Engineer: The target is an MftR C-terminal domain-containing protein from Anaeromyxobacter, and the binder is an antibody Fv, numbered sequentially along each chain.

Target: MLDAVMIGGRELRPAPLTLRGIHALMKAGHVSKLPGYAELPDHEQLVLMVGFVAAALGVEESWLWDNVGVADFDALRRLFEGVLLASRLVGEKPEPGEAVSR

Starting design: VH: EVQLVESGGGLVQPGGSLRLSCAASGFTFSDYLMNWVRQAPGKGLEWVSYIWPDGSYIYYADSVKGRFTISRDNAKNSLYLQMNSLRAEDTAVYYCARRSRGDGGLIYIEGFAYWGQGTLVTVSS VL: DIVMTQSPLSLPVTPGEPASISCRSSQSLGPFSPFTYLDWYLQKPGQSPQLLIYLVSNRYSGVPDRFSGSGSGTDFTLKISRVEAEDVGVYYCMQLGRPTTFGQGTRLEIK

Computed backbone of the complex, before any changes:
């Protein structure tokens, strides 16, 4: 189970995306950017991170923008990782058909 | 099976142009971010450029910006590199490369798992 | 650009002995990413590069367990617990980003 973090006096816990969350991310154009996240410009990485965390946890994006300080970036990154893992958006093994025999 | 086959290399004079192609098969090409990586004879690897699946993000190494144009045709499963204003230092084997994704995931977590055999570009008088 | 600096650049090894290759980045990797995209590649003589290690420490499918990666921050290491003849080639570290950059390479040779 992924650990909760404290940001802005709130305890935030990673959670899987729901259909409502996915729909919000699709409308914002964020889902199509997720596969190449590492290759996005830094500011776009931040936007996606905030968007995914907000959508998964049911918190307002504006609250995150206003309450996550530079000192909280590590906590925000951990939440984002937790959201991706809980939603099974990051595989643990090579894609089927791409694996080299072991 | 995933296959990447580069072509279009050859001998060209400085200031000249050349267009490289990479033919892809064995996977849904339009789902993948694609890269060009080059290697000068006897030298190390140098990343050149990438292009996103839908072409929405393109980025170049500083050494080629303004001279090289990466593109793709998803209907033809092909990646391209248009090289203009070629210089002697562009002499290299050019590889196309694809990242891999984890099982069931959307994010590319593995590096360049698939490489073509390369095509040689020689820029010389 | 993030500069990746490898050492040593040449590494002669007796078969059966361990080998260790260092890779240092000019700055921390991926400040806005949940993962550290630090890879290791081997280019055997006359071949295209092949992926060995991704995300610092994960072996790609089919890579022998004598290869291991570690590190954090700016310092990363590839270790080969017992070098075999087929391990000869040039090893590269790479960080994935904008731009993606490789180390200079470490040529591993059998003494």
């Amino acid at each position: 189970m992924l650990d909760a973090v404290m940001i802005g006096g709130r305890e935030l816990r990673p959670a899987p995306l729901t259909l409502r969350g996915i729909h919000a991310l699709m409308k914002a154009g964020h889902v199509s950017k997720l596969p190449g996240y590492a290759e996005l410009p830094d500011h776009e990485q931040l936007v996606l991170m905030v968007g995914f965390v907000a959508a998964a946890l049911g918190v307002e994006e504006s609250w995150l923008w206003d309450n996550v300080g530079v000192a909280d970036f590590d906590a925000l990154r951990r939440l984002f990782e937790g959201v991706l893992l809980a939603s099974r958006l990051v595989g643990e093994k090579p894609e089927p058909g791409e694996a080299v025999s072991r | 099976e995933v296959q990447l086959v580069e072509s279009g290399g050859g001998l060209v004079q400085p200031g000249g142009s050349l267009r490289l192609s990479c033919a892809a098969s064995g996977f849904t090409f339009s789902d993948y971010l694609m890269n060009w990586v080059r290697q000068a004879p006897g030298k190390g690897l140098e990343w050149v450029s990438y292009i996103w699946p839908d072409g929405s993000y393109i980025y170049y190494a500083d050494s080629v910006k303004g001279r090289f144009t990466i593109s793709r045709d998803n209907a033809k499963n092909s990646l391209y590199l248009q090289m203009n204003s070629l210089r002697a230092e562009d002499t290299a084997v050019y590889y196309c490369a694809r990242r891999s994704r984890g099982d069931g995931g959307l994010i590319y977590i593995e590096g360049f798992a698939y490489w073509g055999q390369g095509t040689l570009v020689t820029v010389s008088s | 650009d993030i500069v990746m600096t490898q050492s040593p650049l040449s590494l002669p090894v007796t078969p059966g002995e361990p080998a260790s290759i260092s890779c240092r980045s000019s700055q921390s990797l991926g400040p806005f990413s949940p993962f550290t995209y630090l890879d290791w590649y081997l280019q055997k003589p006359g071949q295209s590069p092949q992926l060995l290690i991704y995300l610092v420490s994960n072996r790609y499918s089919g890579v022998p367990d004598r290869f291991s990666g570690s590190g954090s921050g700016t310092d990363f290491t590839l270790k080969i617990s017992r070098v075999e003849a087929e391990d000869v080639g040039v090893y590269y570290c790479m960080q994935l980003g904008r731009p993606t950059t490789f180390g200079q390479g470490t040529r591993l040779e059998i003494k």

How does it sit?

Analyst: All structures and binding effects here are computed predictions, not experimental findings. VH L106 and I107, in CDR-H3, cover a hydrophobic patch formed by target L34, L84, L89 and V90. VL CDR-L1 lies against target Y37, F73, F80 and E81. VH W52 and Y57 meet target K33 and L40, while VH R99 forms a salt bridge with target E39.

Engineer: What do VH L106W and Y108S do in the first round?

Analyst: Predicted affinity increases, making this the baseline. The tryptophan trades target L34 for V31 and keeps L89. The serine gives up the tyrosine's packing against target P35 and G36 but hydrogen-bonds to the P35 backbone. Either substitution could be responsible.

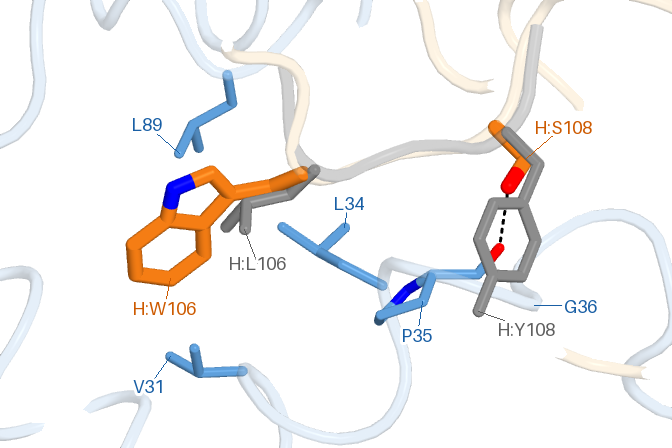
VH L106W and Y108S near target V31, P35 and L89, with old side chains gray, new ones orange and target residues blue. These views use one predicted model apiece and draw its polar contacts as dashes; a bond that most other predictions lack is treated as absent in the text.

Engineer: What about VH Y114D with VL P31V?

Analyst: The pair is computed to be unfavorable. VH 114 loses its glancing contact with target E95 and E98, while VL 31 keeps its backbone hydrogen bond to target R77. The pose shifts, and neighboring VL F32 loses contacts with target Y37 and F73, which may explain the cost.

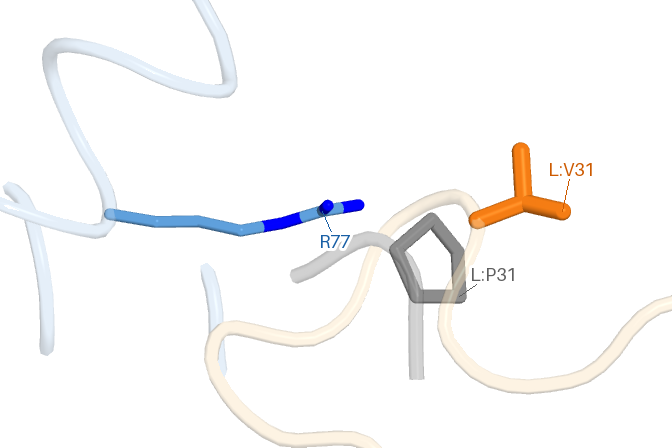
VL P31V beside target R77.

Engineer: And VH R101Y with VL F35Y?

Analyst: Predicted affinity decreases. VH 101 exchanges a hydrogen bond to target E95 for one to P35. In a shifted pose, VL 35 keeps target V90 but leaves E81 and L84. Its added hydroxyl may suit that partly hydrophobic surface poorly.

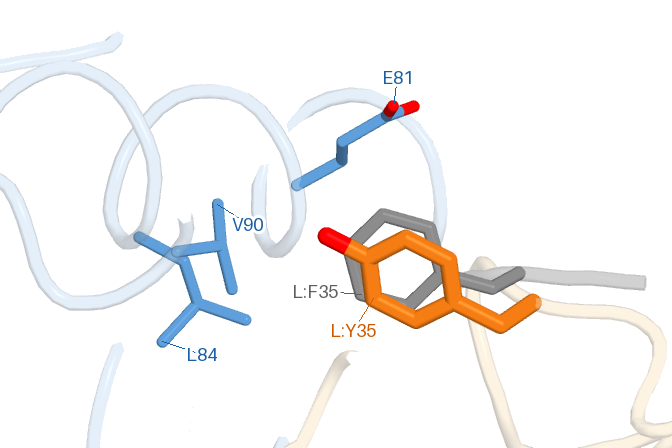
VL F35Y with target E81, L84 and V90.

Engineer: How does VL P34S fare alone?

Analyst: It is computed to be unfavorable. Proline rests against target Y37, F80 and E81, whereas serine contacts only E81, and the binder moves. A new backbone hydrogen bond there apparently cannot replace a rigid ring against two aromatics.

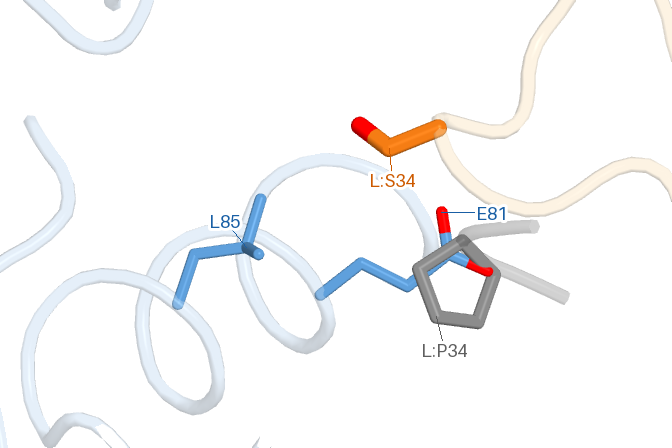
VL P34S near target E81 and L85, with the old binder laid onto the new pose.

Engineer: What happens with VH G105P?

Analyst: Predicted affinity increases, and the proline joins the baseline. Glycine only grazes target L89 through G91, while proline packs against L89. As the pose adjusts, VH W106 loses its backbone hydrogen bond to target L89, and VH I107 gains one to target G91. Proline may stiffen the loop in a useful shape.

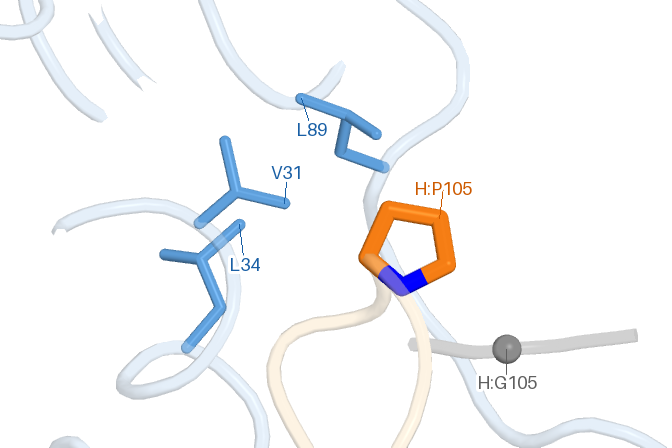
VH G105P near target V31, L34 and L89, with the old binder laid onto the new pose.

Engineer: What comes of VH W52S and R101W?

Analyst: They are computed to be strongly unfavorable. In the baseline, VH W52 covers target K33, G36 and L40, and VH R101 forms a salt bridge with target E95. The variant cannot be placed reliably, so blaming the loss of either is an inference.

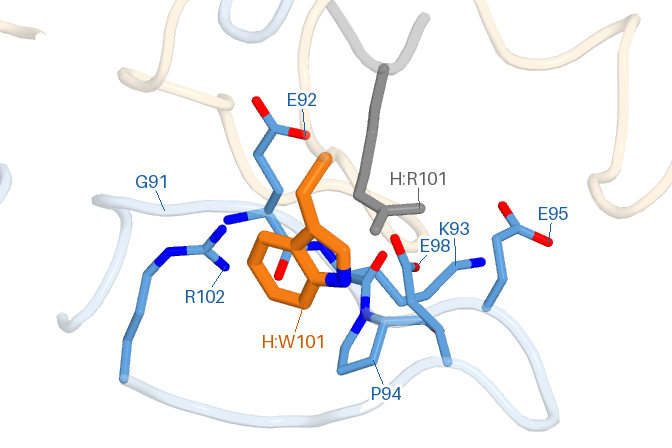
VH R101W near target K93 and E95, with the variant laid onto the earlier pose.

Engineer: And VH F27L with R101G?

Analyst: Predicted affinity decreases sharply. Both positions let go of target E95, VH 101 also leaves target K93, and VH Y114 loses a hydrogen bond to target E98. The hold on the target's C-terminal tail seems to suffer, and glycine may also loosen the loop.

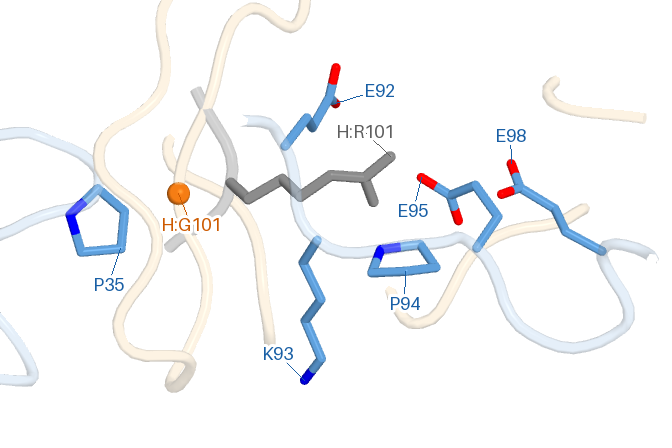
VH R101G with target K93, E95 and E98.

Engineer: What about VL S33E and P34T?

Analyst: There is a large decrease in predicted affinity. The original serine skims target Y37 and R77, and the proline sits against target Y37, F80, E81 and L84. No dependable pose emerges for the variant, though a cost for removing proline would agree with VL P34S.

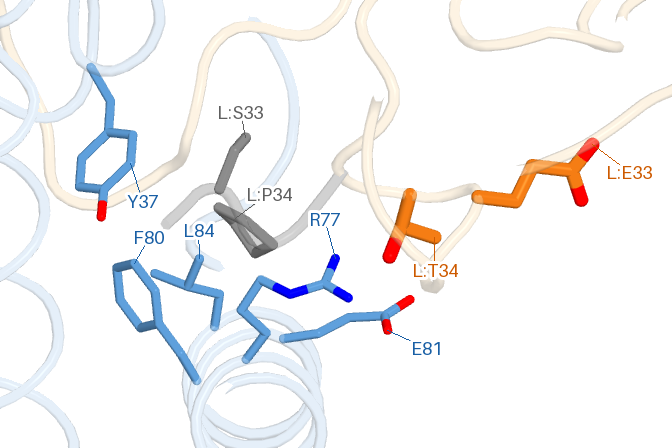
VL S33E and P34T near target Y37, R77 and F80, with the variant laid onto the earlier pose.

Engineer: How about VH W106L with VL S33N?

Analyst: This round is computed to be favorable, and both carry forward. The restored leucine keeps target L89 and G91, trading K93 for V90. The asparagine reaches farther than serine, touching target A38 and hydrogen-bonding to Q45. That bond plausibly helps, but its effect is not isolated.

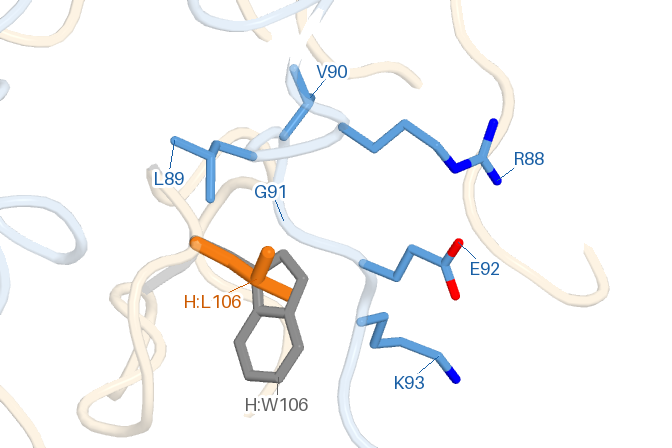
VH W106L along target L89, V90, G91 and K93.

Engineer: What do VH S100D and L106N give?

Analyst: Predicted affinity increases, giving a new baseline. Asparagine retains the packing along target L89 through G91 and adds a hydrogen bond to the V90 backbone, which leucine's side chain cannot make. VH 100 has no lasting target contact before or after, so any contribution is probably indirect.

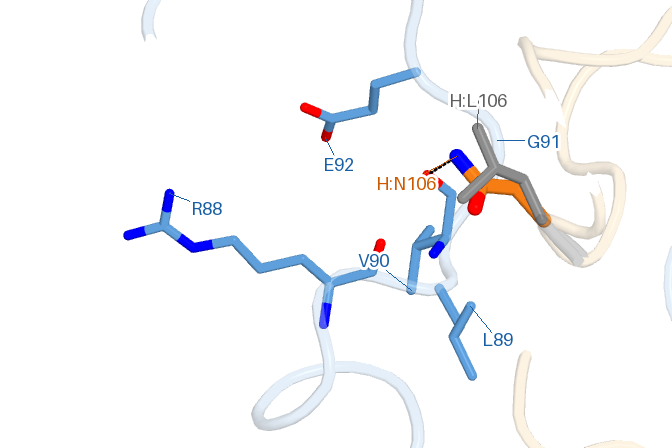
VH L106N along target L89, V90 and G91.

Engineer: And VH N106L with I107M?

Analyst: Predicted affinity decreases greatly. Leucine forfeits the hydrogen bond to target V90. In the altered pose, methionine keeps target L34, L84 and V90 but loses Y37 and the backbone pairing with G91. Branched isoleucine may brace this stretch better.

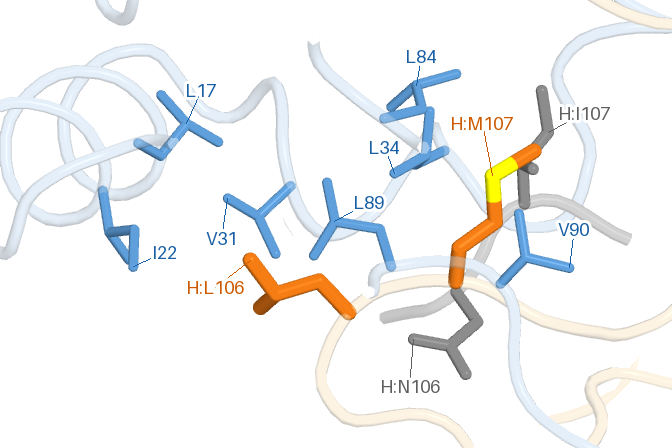
VH N106L and I107M among target V31, L34, L84, L89 and V90.

Engineer: What does VH G104D do?

Analyst: It is computed to be unfavorable. Both residues merely brush target P35, so the contacts do not explain it. The loop may need a backbone shape that glycine adopts more easily.

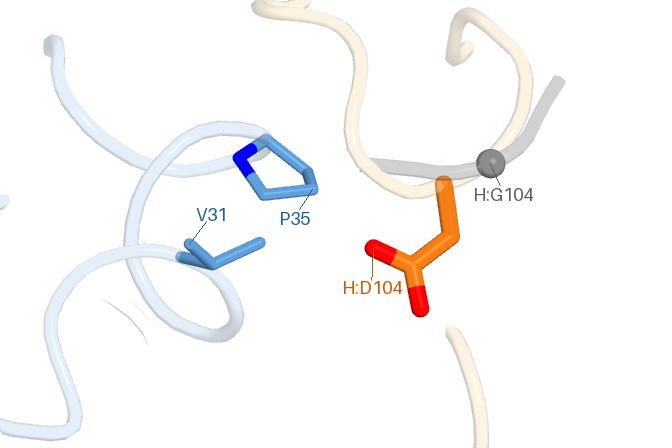
VH G104D near target V31 and P35.

Engineer: How do VH Y57H and VL P31V fare?

Analyst: Predicted affinity is essentially unchanged, so the baseline stays. Histidine keeps target L40 and the hydrogen bond to E44 but loses K33 and P41. VL 31 loses its backbone bond to target R77. Those contacts may be dispensable, or the substitutions may offset each other.

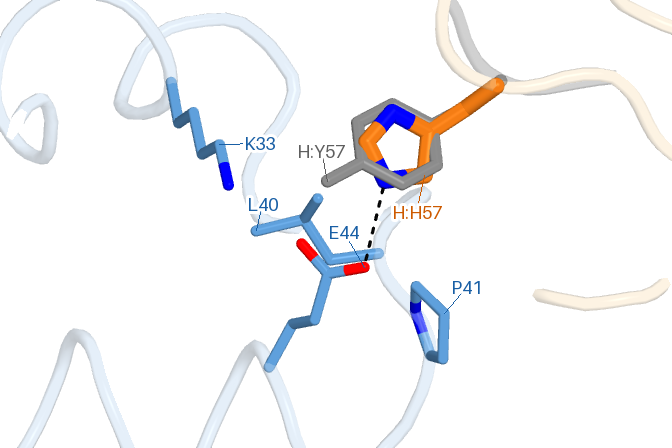
VH Y57H with target K33, L40, P41 and E44.

Engineer: What about VL F35Q and Y37I?

Analyst: Together they are computed to be highly unfavorable. Glutamine keeps target V90 but loses E81, and isoleucine hardly reaches target A38, where tyrosine rests. The pose changes, and VH N106 loses its bond to target V90. The aromatic rings may help seat both chains.

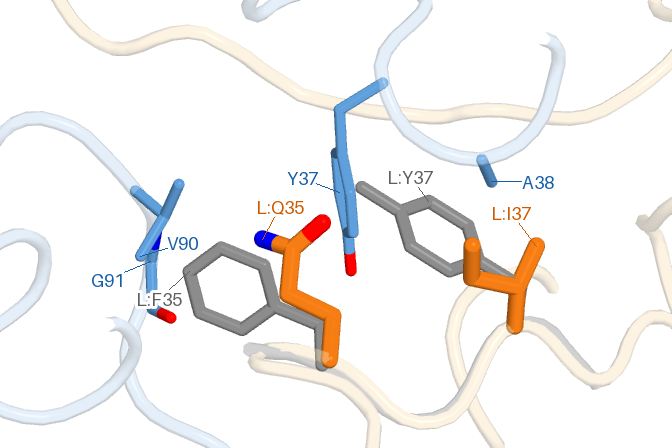
VL F35Q and Y37I near target A38 and V90, with the old binder laid onto the new pose.

Engineer: And VH D100S with S108R?

Analyst: A steep decrease in predicted affinity follows. VH 100 still makes no stable contact. Arginine abandons serine's hydrogen bonds to target P35 and lies against G91, with the binder displaced. Bulk alone is a doubtful explanation, since the starting tyrosine also bonds to P35, so charge or the loss of VH D100 may matter.

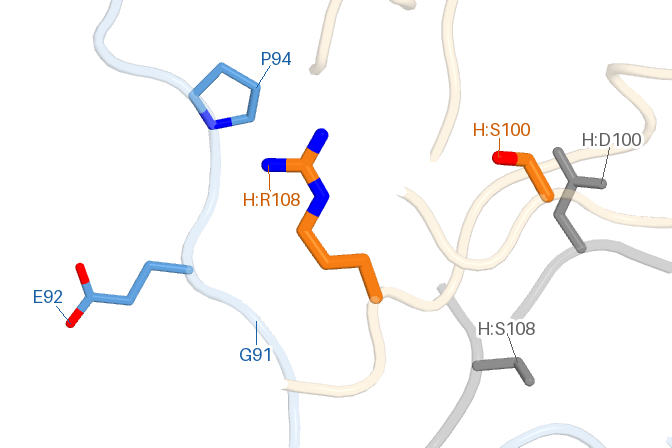
VH D100S and S108R with target G91, E92 and P94, with the old binder laid onto the new pose.

Engineer: What happens with VH R98S and VL G30L?

Analyst: Predicted affinity decreases. Leucine turns a faint contact with target R77 into packing and a backbone hydrogen bond, but VH R99 loses packing against target E39, and VH N106 its bond to target V90. VH 98 has no persistent target contact either way, though arginine there may support CDR-H3.

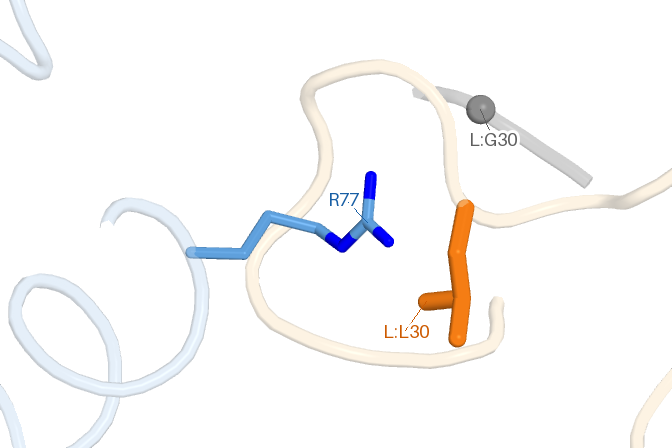
VL G30L beside target R77, with the old binder laid onto the new pose.

Engineer: Which design is best overall?

Analyst: The baseline from round ten, with predicted affinity far above the start. Its net substitutions are VH S100D, G105P, L106N and Y108S, plus VL S33N.

Final design: VH: EVQLVESGGGLVQPGGSLRLSCAASGFTFSDYLMNWVRQAPGKGLEWVSYIWPDGSYIYYADSVKGRFTISRDNAKNSLYLQMNSLRAEDTAVYYCARRDRGDGPNISIEGFAYWGQGTLVTVSS VL: DIVMTQSPLSLPVTPGEPASISCRSSQSLGPFNPFTYLDWYLQKPGQSPQLLIYLVSNRYSGVPDRFSGSGSGTDFTLKISRVEAEDVGVYYCMQLGRPTTFGQGTRLEIK

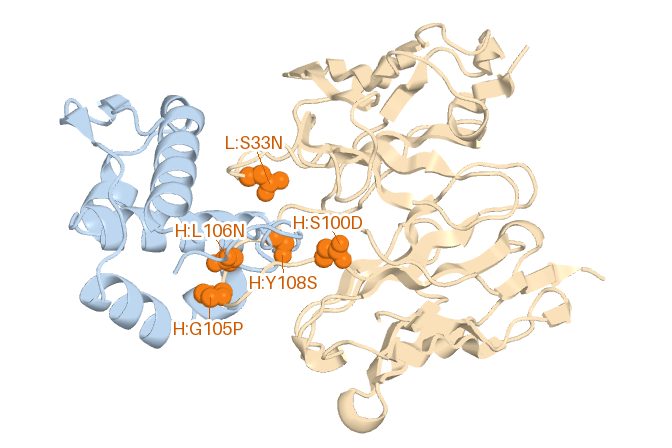
The whole final complex, with the target pale blue, the binder pale orange and side chains that differ from the start as orange spheres.

Engineer: What does this target want from a binder?

Analyst: The predictions favor a CDR-H3 that combines hydrophobic packing with hydrogen bonds to the target's backbone. That means proline at VH 105, isoleucine at VH 107 against target L34 and L84, and small polar side chains, VH N106 and S108, bonding to target V90 and P35. In VL, they favor N33 reaching target Q45, P34 against target Y37 and F80, and the aromatics F32, F35 and Y37. VH Y50 and R99 hold target E39, with VH W52 packing nearby.

They disfavor VL P34S and VH G104D individually. Paired substitutions also argue, less directly, against methionine at VH 107, arginine at VH 108, and replacing VH W52, VH R101, VL F35 or VL Y37.